Interviewer: The target is an ASCH domain-containing protein from Pirellulales, possibly just one domain of it: MLLFKKKFLPAIRSGEKTQTIRLWKWRMMRPGQRSYIPGAGYVAILQVEPVALAALTDADAIPDGFATADALRHELSTIYGDKLAAGYQAFRVVFRVTGEAK

The starting antibody Fv, numbered sequentially along its heavy (H:) and light (L:) chains, is: VH: EVQLVESGAEVKKPGASVKVSCKASGYTFTDEYMHWVRQAPGQRLEWMGWIRFLFGAAKYSQKFQDRVTITRDTSASTAYMELSSLRSEDTAIYYCARAEPYLSKSLGGRLMFTLAYWGQGTLVTVSS VL: QSALTQPASVSGSPGQSITISCTGTSSDIGKLYTVSWFQQHPGKAPKLMLYDVSKRPSGVSSRFSGSKSGNTASLTISGLQAEDEADYYCSSTLGPRYAVFGGGTKLTVL

Predicted starting complex, target first:
Amino acid sequence: MLLFKKKFLPAIRSGEKTQTIRLWKWRMMRPGQRSYIPGAGYVAILQVEPVALAALTDADAIPDGFATADALRHELSTIYGDKLAAGYQAFRVVFRVTGEAK
Amino acid sequence: EVQLVESGAEVKKPGASVKVSCKASGYTFTDEYMHWVRQAPGQRLEWMGWIRFLFGAAKYSQKFQDRVTITRDTSASTAYMELSSLRSEDTAIYYCARAEPYLSKSLGGRLMFTLAYWGQGTLVTVSS
Amino acid sequence: QSALTQPASVSGSPGQSITISCTGTSSDIGKLYTVSWFQQHPGKAPKLMLYDVSKRPSGVSSRFSGSKSGNTASLTISGLQAEDEADYYCSSTLGPRYAVFGGGTKLTVL
Repeated sequence: MLLFKKKFLPAIRSGEKTQTIRLWKWRMMRPGQRSYIPGAGYVAILQVEPVALAALTDADAIPDGFATADALRHELSTIYGDKLAAGYQAFRVVFRVTGEAK
Repeated sequence: EVQLVESGAEVKKPGASVKVSCKASGYTFTDEYMHWVRQAPGQRLEWMGWIRFLFGAAKYSQKFQDRVTITRDTSASTAYMELSSLRSEDTAIYYCARAEPYLSKSLGGRLMFTLAYWGQGTLVTVSS
Repeated sequence: QSALTQPASVSGSPGQSITISCTGTSSDIGKLYTVSWFQQHPGKAPKLMLYDVSKRPSGVSSRFSGSKSGNTASLTISGLQAEDEADYYCSSTLGPRYAVFGGGTKLTVL
């Protein structure tokens, strides 16, 4: 199950948001896995790759729903502040909504 | 085999509206994007907008957003483009095109789409 | 975002190779997300020839190849044939957001 703030659900439904950055100690999802986004529907997990947050570009941020890499990094620091300091690994999760929820 | 069949040619007067349909077959329409692209005589292809059949979300180019409405009927596997307040400059061929998903190697595995399937085009002529 | 820049026309003889360029603009100049190329014969719908810079859809001849360097994408047609005479368009795409086409290039086979 992937949880998102309500503000991201419209872009997930439209397909403008097709990725999320998650901080985990180890990979928690695999390519080919099916999942569910409450408020959006069933999803296919297409890729899960480690990323360096400092190396993200504006082009990386757009599929996550942000205009710039700095805006994305700011949001991640707000959500994950202590985990960033604790050296958790960032993962880019690429997904596609495949079916409506009720 | 994916096939896109558009409605027939139209002749309209200035100020009228036109609604072009695009029926898809040979593929299940649960998570698909339909794009609309037009081409005036001797001119470039112009992207007008898209609709996602899932949820019916639509997005329009800034140029057309005040005059274009894109809709779909999921049960009929059909997308529609309606352009209002027609002008002579709107004389063009209107294409529907279906986006095919892929994981982009050039962008490090990002989910991307390419316009792999095109309708035959619908000529709309706007004249007095 | 401004249009992608292509030469208005190119020409070549049968058997030769030709290259058509496509250049981005401004802070988006050279920021070609992915690049697709379309072939269009008169009175016909565009046909996808290349996507993701250099990938060919099934059924497209290996004579068509693509590359990108810096701010410019290129379509190369080797072993030019009369049937290659058409208009060619590049486009830049990112996910479902389809933003721009190039102005088109008329290829003449002499």

Designer: Every structure and outcome here is a prediction, and no binding has been measured.

Interviewer: The first trial is H:A57->M/H:L103->F. What do the old residues touch?

Designer: H:A57 rests on target S14, and H:L103 on target L46. The modelled interface deteriorates, with no reliable placement of the antibody. Both replacements are bulkier, so either may crowd its site.

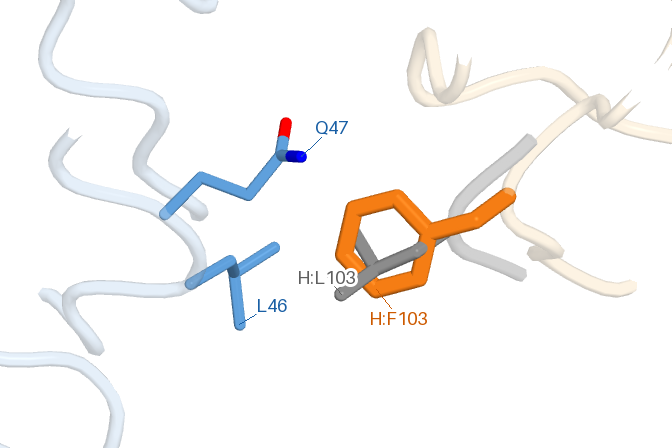
H:L103->F beside target L46 and Q47, with the old side chain gray, the new one orange and target residues blue. In every panel, a dashed line is a polar contact in that particular model; a bond that most other predictions lack is treated as absent in the text.

Interviewer: What about H:D31->T/H:R52->V?

Designer: H:D31 forms a salt bridge with target R96, while H:R52 hydrogen-bonds to the target backbone at I12, R13 and V97. Predicted affinity is lower, and the pose becomes uncertain. Valine cannot supply those bonds and threonine lacks the charge, so either loss could matter.

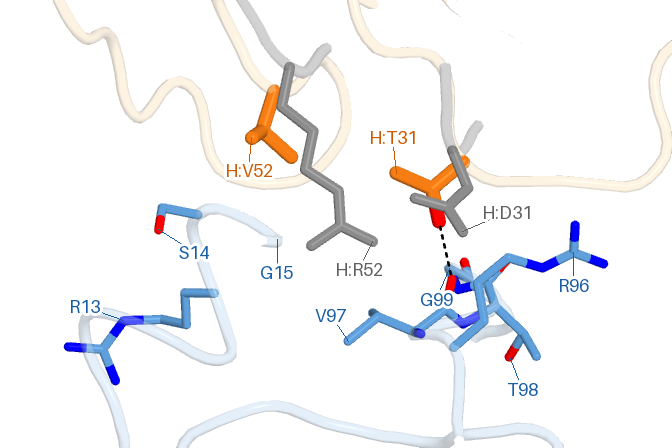
H:D31->T/H:R52->V near target R13, S14, R96 and V97.

Interviewer: And H:G108->S, in CDR-H3?

Designer: The glycine's backbone bonds to target Q47 and R92. Predicted affinity holds level, so the parent stays. Serine keeps only the R92 bond, while H:R110 gains contact with target A59, perhaps compensating.

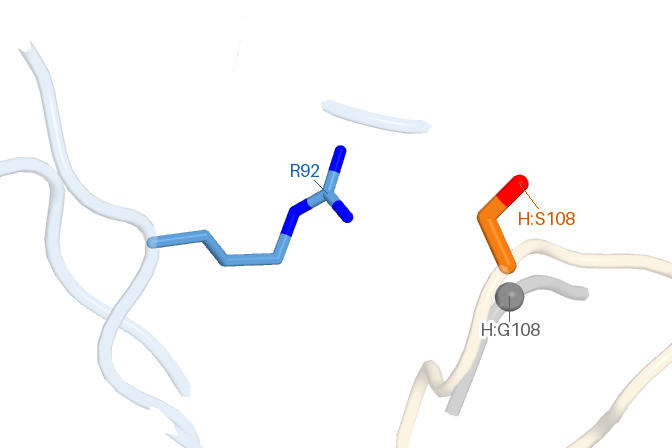
H:G108->S beside target R92.

Interviewer: How does H:T30->S/H:L111->S fare?

Designer: H:T30 only grazes target T98, whereas H:L111 nestles against target T18, L46 and R96. The modelled interface deteriorates and no dependable pose emerges. Losing leucine's hydrophobic bulk is the likelier cause, though the changes come together.

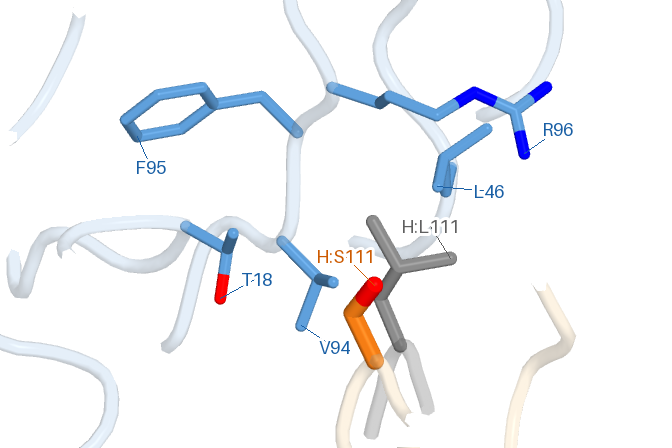
H:T30->S is not drawn, while H:L111->S appears beside target T18, L46 and R96.

Interviewer: Next is H:F55->R, in CDR-H2.

Designer: The ring lies against target R13, V97 and E100. Predicted affinity drops, and the antibody finds no convincing position. Arginine probably sacrifices ring packing and puts a positive charge near target R13.

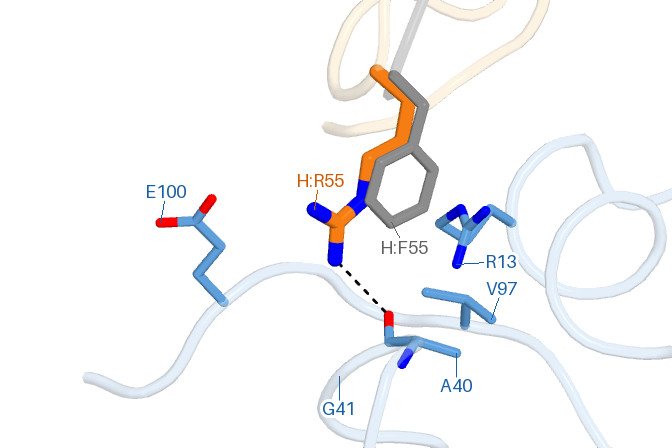
H:F55->R near target R13, V97 and E100.

Interviewer: What happens with H:F55->Y/L:G95->F?

Designer: H:F55 has those same contacts, and L:G95 has no lasting ones. The modelled interface improves, making this the parent. Tyrosine still leans on target R13 and adds a hydrogen bond to the backbone of target A40, while L:F95 makes no consistent contact here. The hydroxyl is a plausible explanation, but it isn't tested alone.

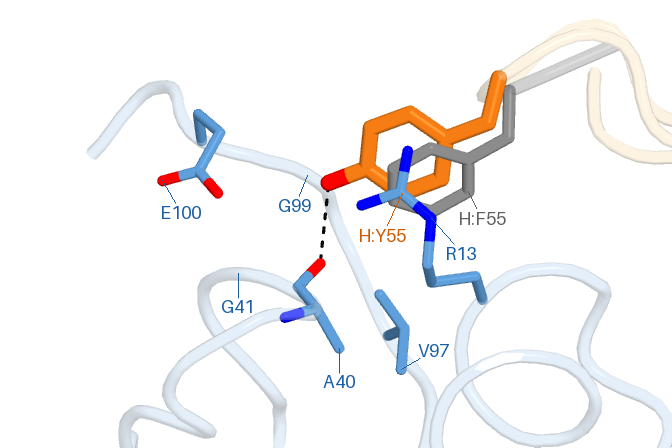
H:F55->Y near target R13, A40 and V97.

Interviewer: Then H:Y33->R/L:F95->Y?

Designer: H:Y33 bonds to the backbone of target S14, and L:F95 has no regular partner. Predicted affinity is about the same, so neither change is kept. Arginine bonds to the target backbone at both S14 and G15, and L:Y95 merely brushes the target. Apparently more than one hydrogen-bond donor can serve at H:33.

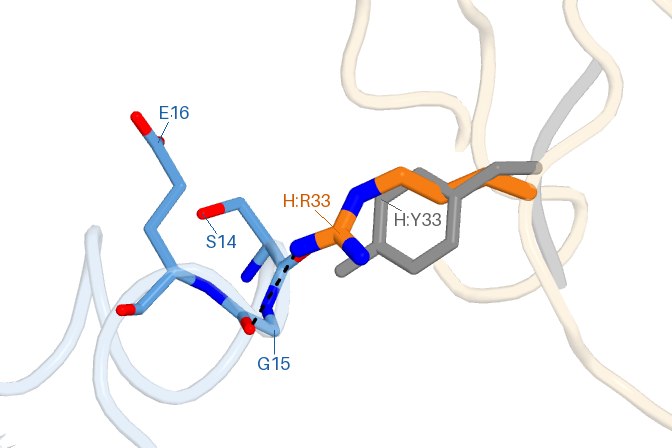
H:Y33->R beside target S14, G15 and E16.

Interviewer: What comes of H:R52->Q/H:L54->S?

Designer: H:R52 bonds to the target backbone at R13 and V97, and H:L54 covers target V97, T98 and G99. Predicted affinity is far lower, with no trustworthy pose. Glutamine is shorter and uncharged, and serine offers little hydrophobic surface, so two neighboring anchors may go at once.

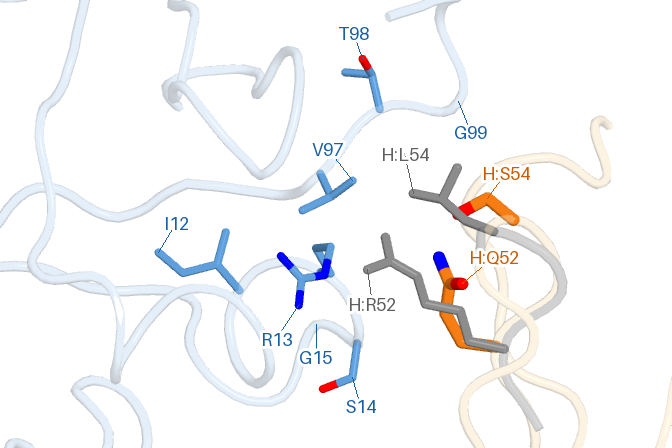
H:R52->Q/H:L54->S near target R13, V97, T98 and G99.

Interviewer: Take H:Y55->R/H:R110->K/H:L111->Y.

Designer: H:Y55 engages target R13 and A40. H:R110 contacts target A59 and forms a salt bridge with target D60, and H:L111 sits on target T18, L46 and R96. The modelled interface deteriorates sharply, leaving the placement unresolved. Arginine at H:55 was already unfavorable alone, so this says little about the other two changes.

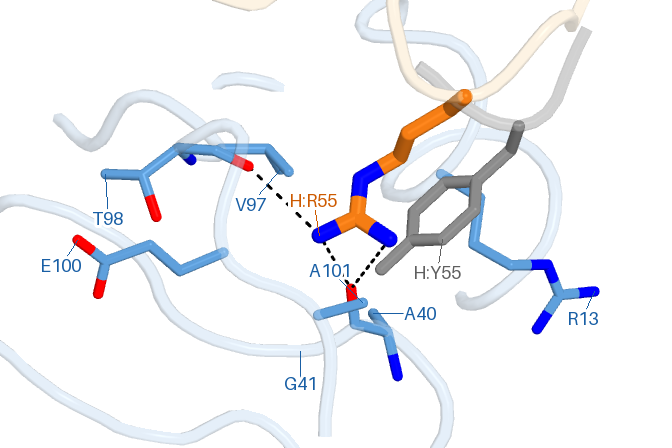
H:Y55->R near target R13, A40 and E100.

Interviewer: And H:P101->E by itself?

Designer: In the parent, this CDR-H3 proline just skims target R96. Predicted affinity is higher, and the change is carried forward. Glutamate lies along R96 and forms a salt bridge with it, while H:K59 gains packing against target E16. A longer, polar side chain probably meets that arginine better, though charge and reach aren't separated here.

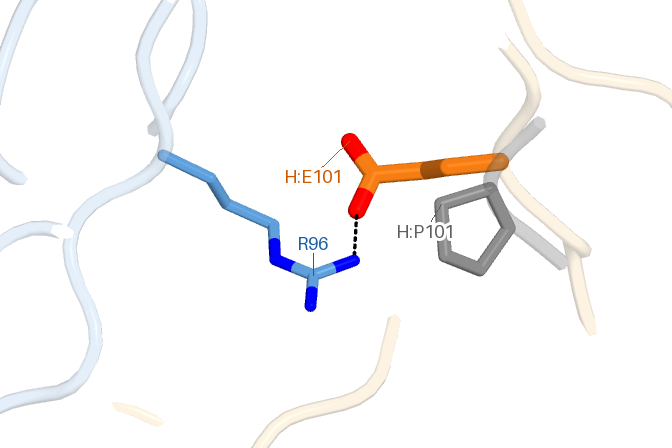
H:P101->E beside target R96.

Interviewer: What does L:L94->W do in CDR-L3?

Designer: The leucine makes only glancing contact with target A59. The modelled interface is essentially unchanged, and the parent stands. Tryptophan finds no stable partner, so its extra surface seems to go unused.

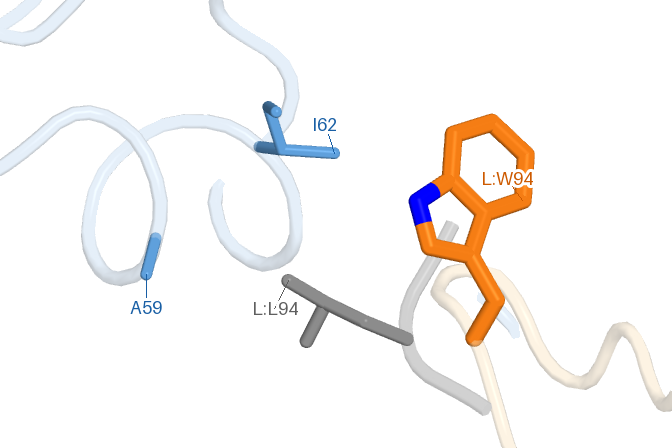
L:L94->W near target A59 and I62.

Interviewer: How about H:L54->N/H:Y55->F/H:A116->D?

Designer: H:L54 covers target V97 through G99, H:Y55 holds target R13 and A40, and H:A116 has no regular contact. Predicted affinity falls steeply. Asparagine only grazes target E100, phenylalanine shifts to target G99, and the aspartate finds no partner. L:F95 also loses a contact it makes in this parent, with target I62. A loosened CDR-H2 grip is the likely cause, with no single change identifiable.

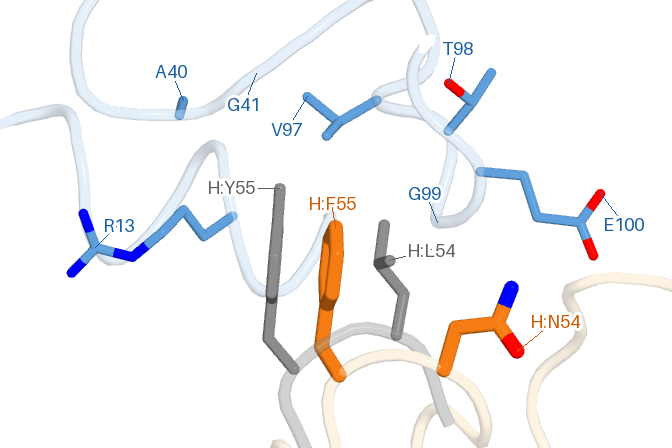
H:L54->N/H:Y55->F near target R13, A40, V97 and G99.

Interviewer: Next comes H:Y55->H/H:R110->N.

Designer: The tyrosine bonds to target A40, and the arginine pairs with target D60, though it lies near the like-charged target R92. The modelled interface deteriorates. Histidine keeps the R13 contact but loses the A40 bond. Asparagine bonds to target A59 and R92 but gives up the salt bridge, and H:L54 slips off target V97. Those losses seem to outweigh relieving the repulsion.

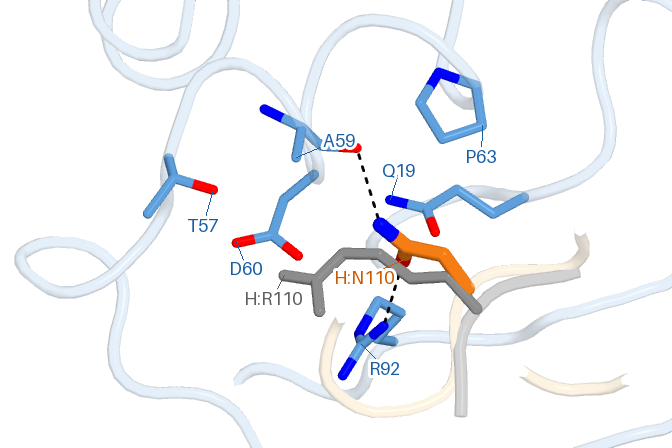
H:R110->N near target A59, D60 and R92.

Interviewer: And L:L94->Y?

Designer: The leucine, again, is at the fringe of target A59. Predicted affinity hardly moves, so leucine remains. Like tryptophan, tyrosine makes no lasting contact, suggesting this position contributes little.

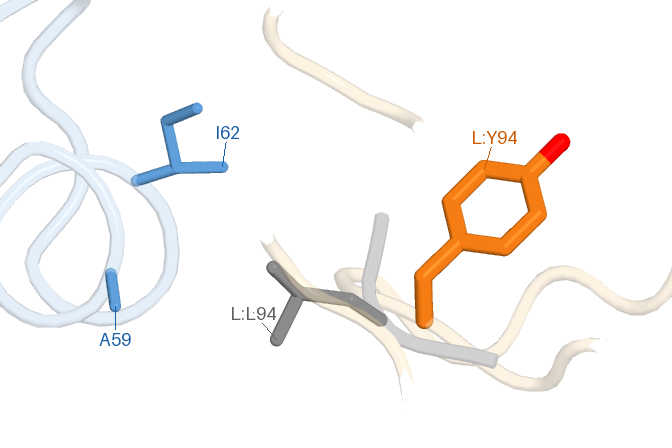
L:L94->Y near target A59 and I62.

Interviewer: What about H:D31->E, in CDR-H1?

Designer: In this parent, the aspartate only lightly touches target V97 and T98. The modelled interface is no better or worse, and the change is dropped. The longer glutamate settles against T98, apparently too small a gain to matter.

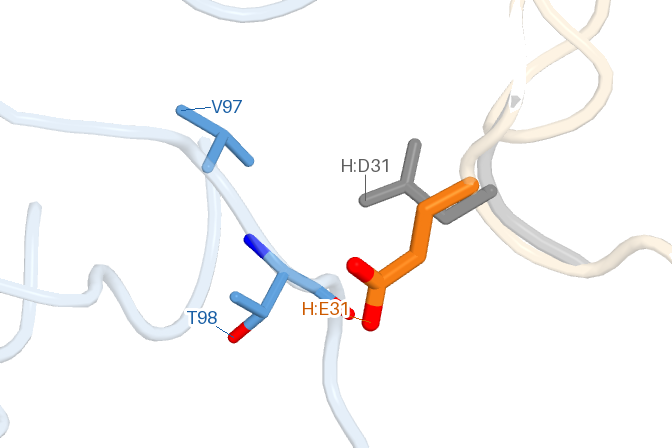
H:D31->E beside target V97 and T98.

Interviewer: How does H:Y33->H/H:A58->T/L:P96->M turn out?

Designer: H:Y33 bonds to the backbone of target S14, H:A58 has no consistent contact, and L:P96 rests on target E16 and I62. Predicted affinity is much higher, and this becomes the parent. Histidine keeps the S14 bond, threonine has no steady partner, and methionine just brushes target G15, E16 and T18. L:F95 gains contact with target A59, while H:K59 loses its packing on target E16 and L:R97 its bond to target G15. These contacts don't explain so large a gain, and no change can be credited individually.

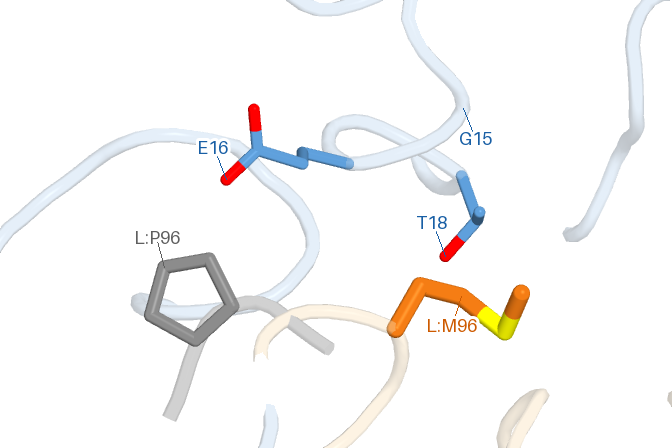
L:P96->M near target G15, E16 and T18, with the old binder laid onto the new pose.

Interviewer: And H:E101->Q?

Designer: The glutamate lies along target R96 and forms a salt bridge with it. Predicted affinity stays about level, so the parent is retained. Glutamine keeps the packing without the salt bridge, and H:R52 gains contact with target G15. That suggests side-chain reach matters more here than charge.

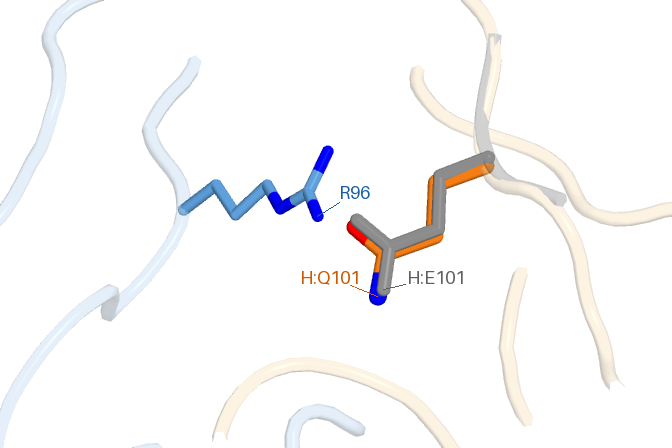
H:E101->Q beside target R96.

Interviewer: Which design is best overall?

Designer: The one carrying H:Y33->H/H:F55->Y/H:A58->T/H:P101->E/L:G95->F/L:P96->M. Its interface is confidently modelled, and its predicted affinity is far higher than at the start. Its sequence is: VH: EVQLVESGAEVKKPGASVKVSCKASGYTFTDEHMHWVRQAPGQRLEWMGWIRFLYGATKYSQKFQDRVTITRDTSASTAYMELSSLRSEDTAIYYCARAEEYLSKSLGGRLMFTLAYWGQGTLVTVSS VL: QSALTQPASVSGSPGQSITISCTGTSSDIGKLYTVSWFQQHPGKAPKLMLYDVSKRPSGVSSRFSGSKSGNTASLTISGLQAEDEADYYCSSTLFMRYAVFGGGTKLTVL

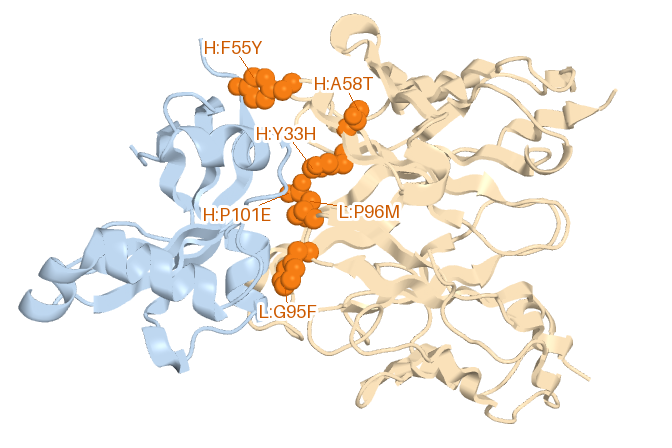
The final complex, with the target pale blue, the binder pale orange and side chains that differ from the start as orange spheres.

Interviewer: So what does this target want from a binder?

Designer: The predictions favor a firm CDR-H2 grip: arginine at H:52 bonding to the target backbone at R13 and V97, leucine at H:54 over target V97 and G99, and tyrosine at H:55 reaching target R13 and A40. Nearby, H:33 suits a hydrogen-bond donor for target S14, and H:K59 and L:R97 pair with target E16.

In CDR-H3, they favor glutamate or glutamine at H:101 along target R96, which also pairs with H:D31. They also favor arginine at H:110 for target D60, and leucines at H:103 and H:111 around target L46. L:F95 ends up covering target A59, I62 and P63, while larger rings at L:94 add nothing.

The clearest thing to avoid is arginine at H:55. Replacing H:R52, H:R110 or the interface leucines, or enlarging H:A57, also looks unfavorable, though that evidence comes only from combined changes.